Engineer: The target is the rhodanese domain of Escherichia coli tRNA sulfurtransferase: FGPNDVILDIRSIDEQEDKPLKVEGIDVVSLPFYKLSTKFGDLDQNKTWLLWCERGVMSRLQALYLREQGFNNVKVYRP

The starting minibinder is: SYAERREAFLRFVRESMGRVERTFKELVAAGLSPGETDRRMAAVAREIEREFDGILDPVAARLMREPDPNN

All structures and binding effects here are computed, not measured.

What does N71D do to the binder?

Analyst: N71, in the tail, has no steady target contact. Predicted affinity holds level, so the start remains the working design. The aspartate forms a salt bridge with target R78, to no evident benefit.

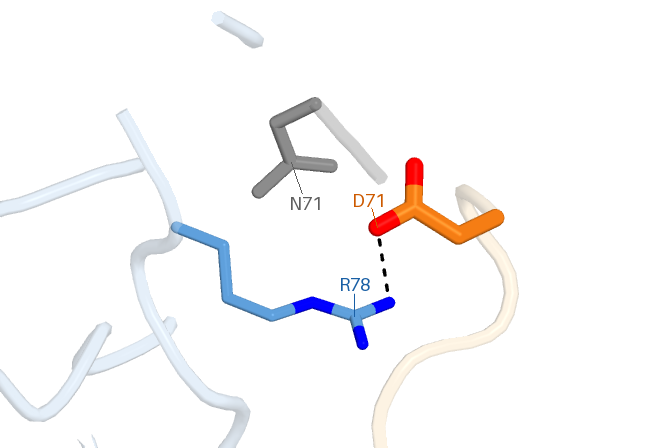
N71D beside target R78, with the old side chain gray, the new one orange and the target blue. Here and below, any dashes link polar atoms that lie close in one sampled model; some don't hold up in repeat predictions, and the text doesn't count them.

Engineer: What about D38K+M64W?

Analyst: D38, on helix 2, hydrogen-bonds to target Y34 and the backbone of I13 and D14. M64, on helix 3, touches target V57, R60 and L61. This variant is far less likely to bind, by the model. Lysine trades those hydrogen bonds for a salt bridge with target D14, and tryptophan loses target L61. Aspartate probably suits the backbone amides better, though either substitution could be responsible.

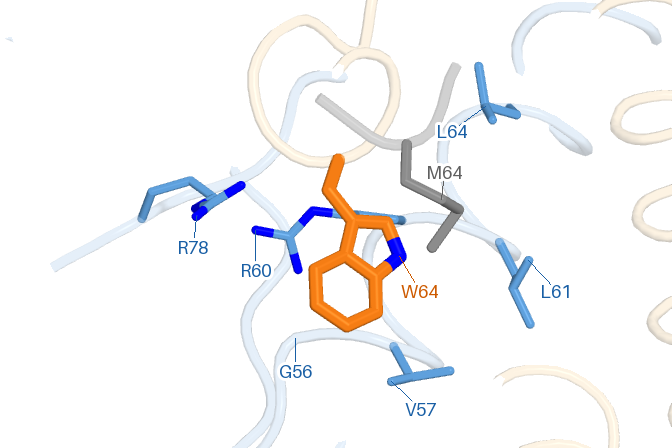
M64W among target V57, R60, L61, L64 and R78.

Engineer: And R14K+N71Y?

Analyst: R14, on helix 1, forms a salt bridge with target E68, while binder N71 is free. Predicted affinity decreases. Lysine only grazes target Y65, and tyrosine finds no partner. The lost bridge is a plausible cause, but it isn't isolated.

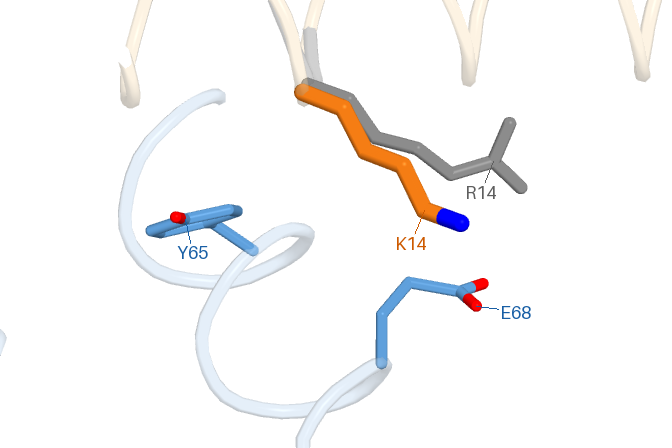
R14K near target Y65 and E68.

Engineer: How does D38W+R65M fare?

Analyst: D38 holds its hydrogen-bond network, and binder R65 brushes target R60. The pair comes out behind in the prediction. Tryptophan bonds to target D14 but loses S12, I13 and Y34, while methionine stays peripheral. Both variants replacing D38 suffer, which suggests its network matters, although neither changes it alone.

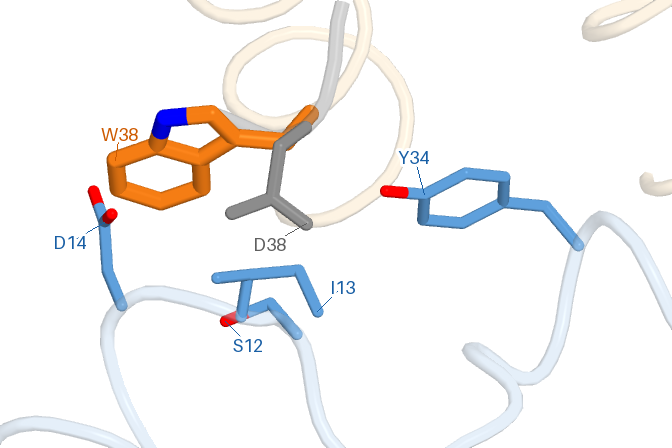
D38W with target S12, I13, D14 and Y34.

Engineer: What happens with F52H+P67V?

Analyst: F52, on helix 2, rests against target V57. P67, ending helix 3, scarcely reaches target L64 and V76. The variant is a better predicted binder and becomes the working design. Histidine keeps the V57 contact. Valine nestles among target R60, A63, L64, R67 and V76, with a backbone hydrogen bond to V76. Unlike proline, it has an amide hydrogen to donate, which may help, but the credit belongs to the pair.

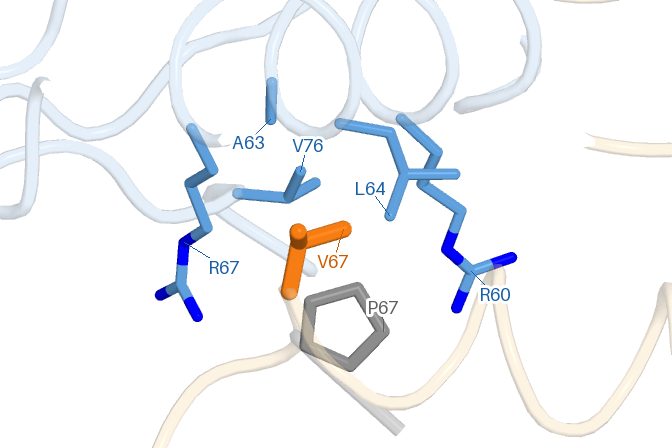
P67V among target R60, A63, L64, R67 and V76.

Engineer: What does M64Y do on that background?

Analyst: Binder M64 now touches target R60 and L61. The prediction barely moves, and methionine stays. Tyrosine meets target R60 and L64, while binder D68 loses its salt bridge to R60, so gains and losses may cancel.

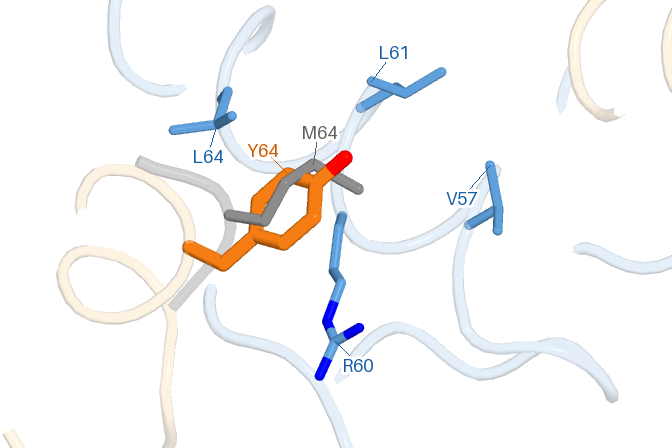
M64Y with target V57, R60, L61 and L64.

Engineer: And E49M?

Analyst: E49, on helix 2, pairs with target R55 and touches V57. Predicted affinity is about the same. Methionine keeps only the V57 contact. The salt bridge seems dispensable, perhaps because binder D53 also pairs with that arginine.

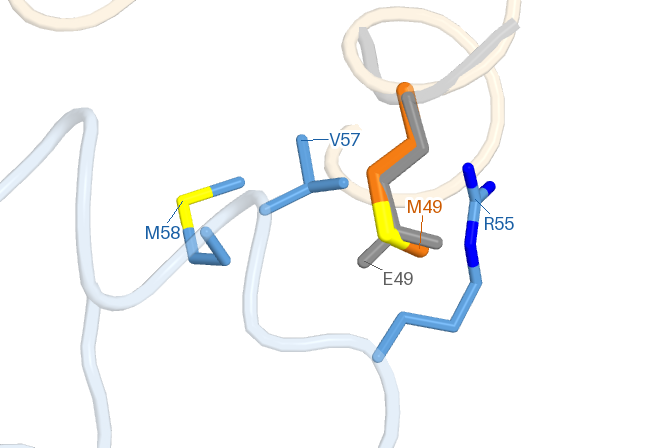
E49M near target R55, V57 and M58.

Engineer: How about H52Y?

Analyst: Binder H52 lies against target V57. By the model, the variant is about as likely to bind, so histidine remains. Tyrosine makes the same contact, suggesting that either ring serves.

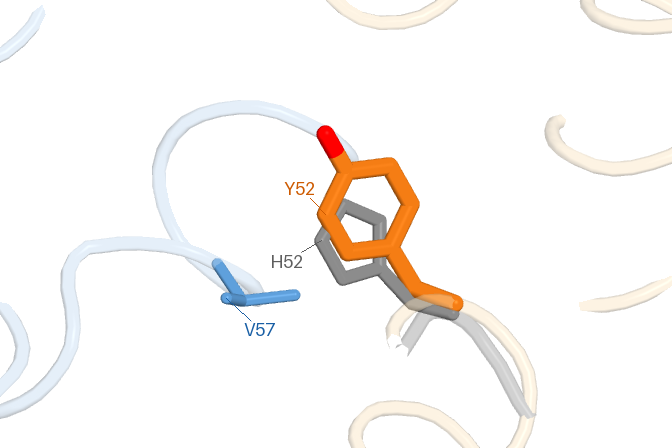
H52Y beside target V57.

Engineer: What comes of F12W+L56K?

Analyst: F12, on helix 1, touches target L61, while L56, in a binder loop, has no steady partner. The pair comes out slightly ahead in the prediction and joins the working design. Tryptophan keeps L61, and lysine stays off the target. Binder R14 gains target Y65, but binder V13 loses its packing. These contacts don't readily explain the small gain.

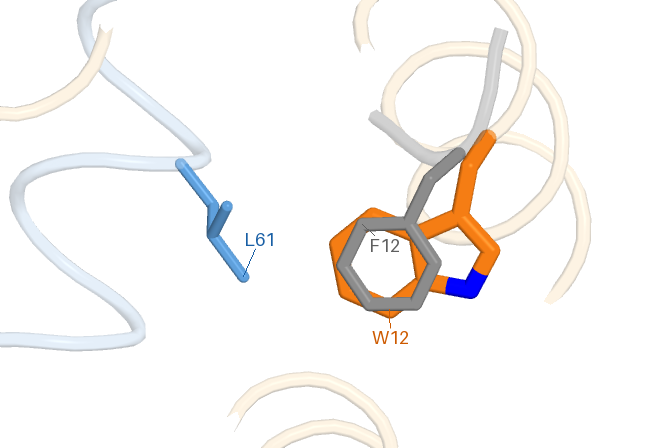
F12W beside target L61.

Engineer: And H52L+V67P?

Analyst: Binder H52 touches target V57, and binder V67 sits in the patch around target A63. Predicted affinity is essentially unchanged, and neither is kept. Leucine only skims target V57 and L61, while proline retains the patch except target R67. Since proline returns without evident cost here, valine alone can't be assumed to explain the earlier gain.

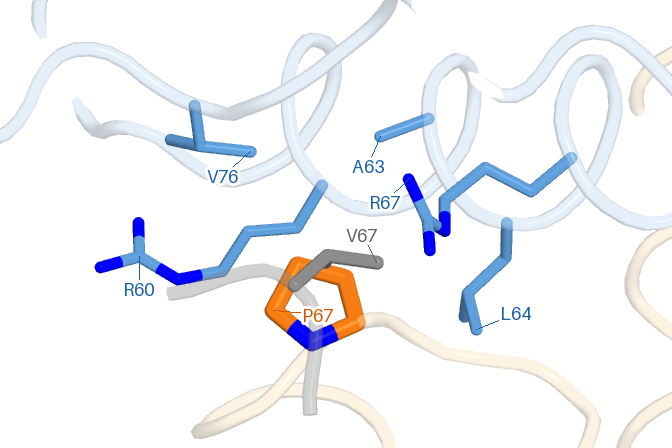
V67P among target R60, A63, L64, R67 and V76.

Engineer: What about M17F+E21H?

Analyst: Both are on helix 1. M17 contacts target M58, L61, Q62 and Y65, and E21 hydrogen-bonds to target S37 and Y65. The variant draws level in the prediction. Phenylalanine keeps methionine's partners, while histidine loses the hydrogen bonds. Those bonds may matter little, or the larger nonpolar ring may compensate.

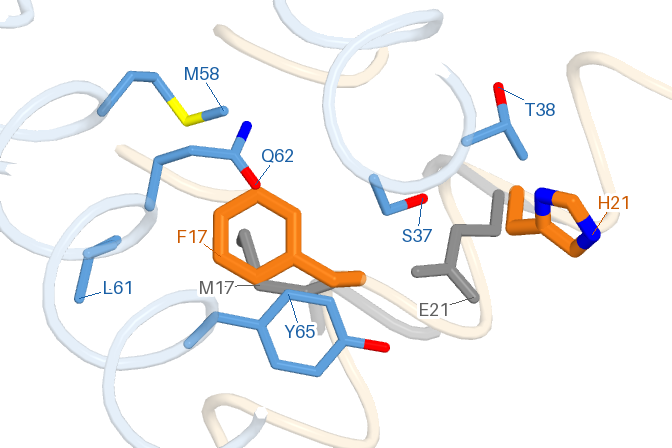
M17F+E21H with target S37, T38, M58, L61, Q62 and Y65.

Engineer: How does A3S+A42V do?

Analyst: A3, on helix 1, has no steady contact, and A42, on helix 2, grazes target S12 and F33. This is a slightly poorer predicted binder. Neither position gains a partner. Binder I48 loses target M58 while contacts appear elsewhere, leaving the cause unclear.

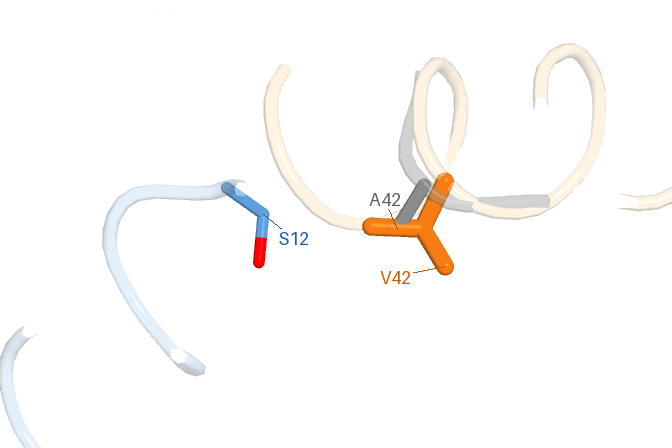
A42V near target S12.

Engineer: What does P69A do?

Analyst: P69, in the binder's tail, leans on target V76. Predicted affinity increases, and the working design takes the substitution. Alanine touches target K75 and forms a backbone hydrogen bond with V76, while binder D68 regains its salt bridge with target R60. Removing proline frees a backbone amide, probably letting the tail pair with the target's strand.

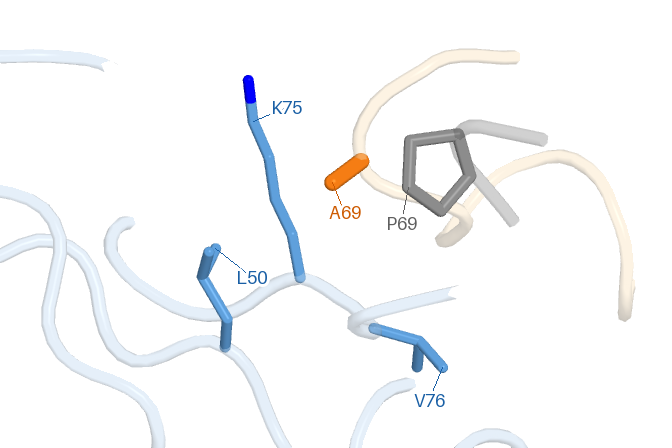
P69A with target L50, K75 and V76.

Engineer: And T37I?

Analyst: T37, on the binder's helix 2, makes no lasting target contact. The modelled affinity stays put. Isoleucine makes none either, which probably explains it.

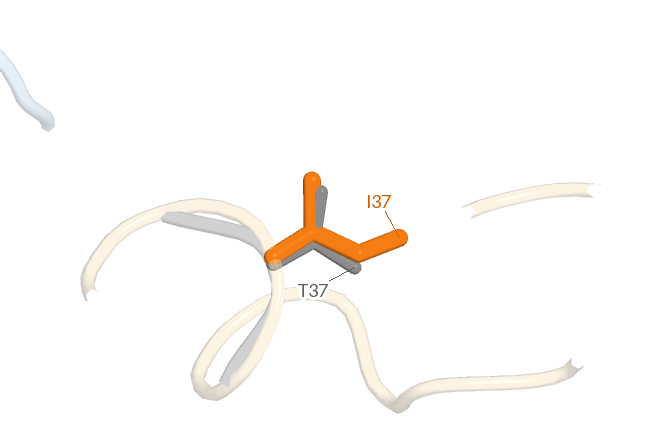
T37I, with no target residue close enough to draw.

Engineer: How about N70K?

Analyst: N70, in the tail, brushes target R78. The variant is neither a better nor a poorer predicted binder. Lysine has no steady partner, so that light contact seems unimportant.

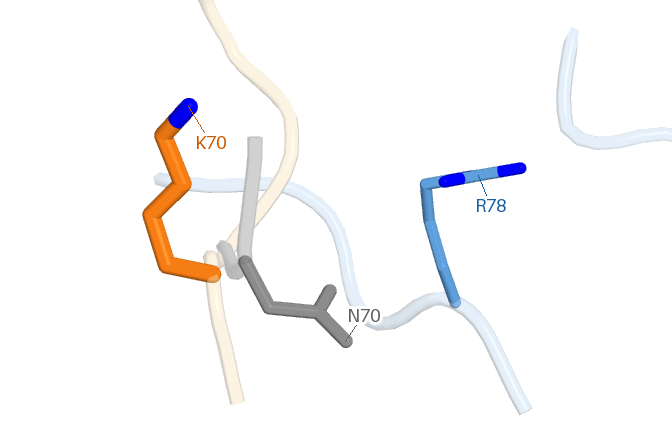
N70K near target R78.

Engineer: What happens with L32V+A42V?

Analyst: L32, in a binder loop, is off the interface, and binder A42 just reaches target S12 and F33. The prediction is about even, and neither valine adds contacts. Binder I48 again loses target M58, so neither that loss nor A42V clearly accounts for the earlier dip.

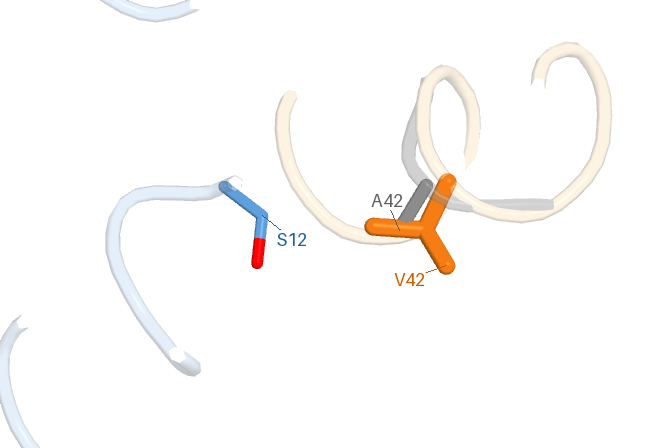
A42V beside target S12.

Engineer: Which design is best overall?

Analyst: The one carrying F12W+F52H+L56K+P67V+P69A, a far better predicted binder than the start, with a confidently modelled interface: SYAERREAFLRWVRESMGRVERTFKELVAAGLSPGETDRRMAAVAREIEREHDGIKDPVAARLMREVDANN

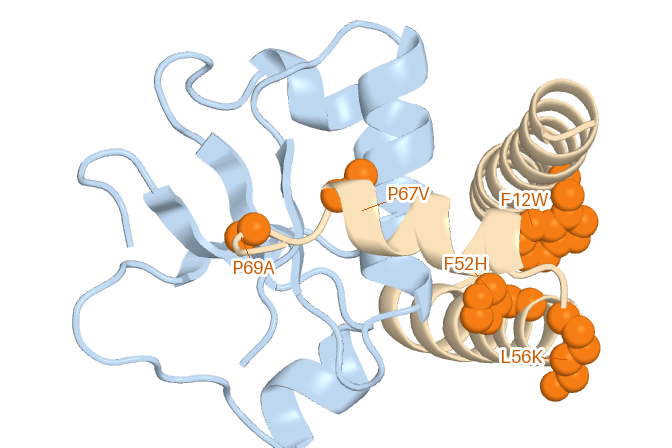
The final complex, with the target pale blue, the binder pale orange and the substituted side chains as orange spheres.

Engineer: What does this target want from a binder?

Analyst: The predictions favor nonpolar side chains over two patches. Binder W12, V13, M17, I48 and M64 cover the target helix bearing V57, M58 and L61, while binder V20, F24, M41 and A45 cover target F33 and Y34. Binder position 52 accepts histidine or tyrosine against target V57.

Around these, they favor aspartate at binder position 38, hydrogen-bonding to the target backbone, and arginine at 14, pairing with target E68. Binder acids also meet target R55 and R60, though E49 is replaceable. The clearest single gain is alanine in place of proline at binder position 69, whose backbone joins that of binder V67 in bonding to target V76.

The predictions caution against lysine or tryptophan at binder position 38, lysine at 14 and tryptophan at 64, though each appears only alongside another substitution. Changes at the tail's very tip or away from the interface offer little predicted benefit.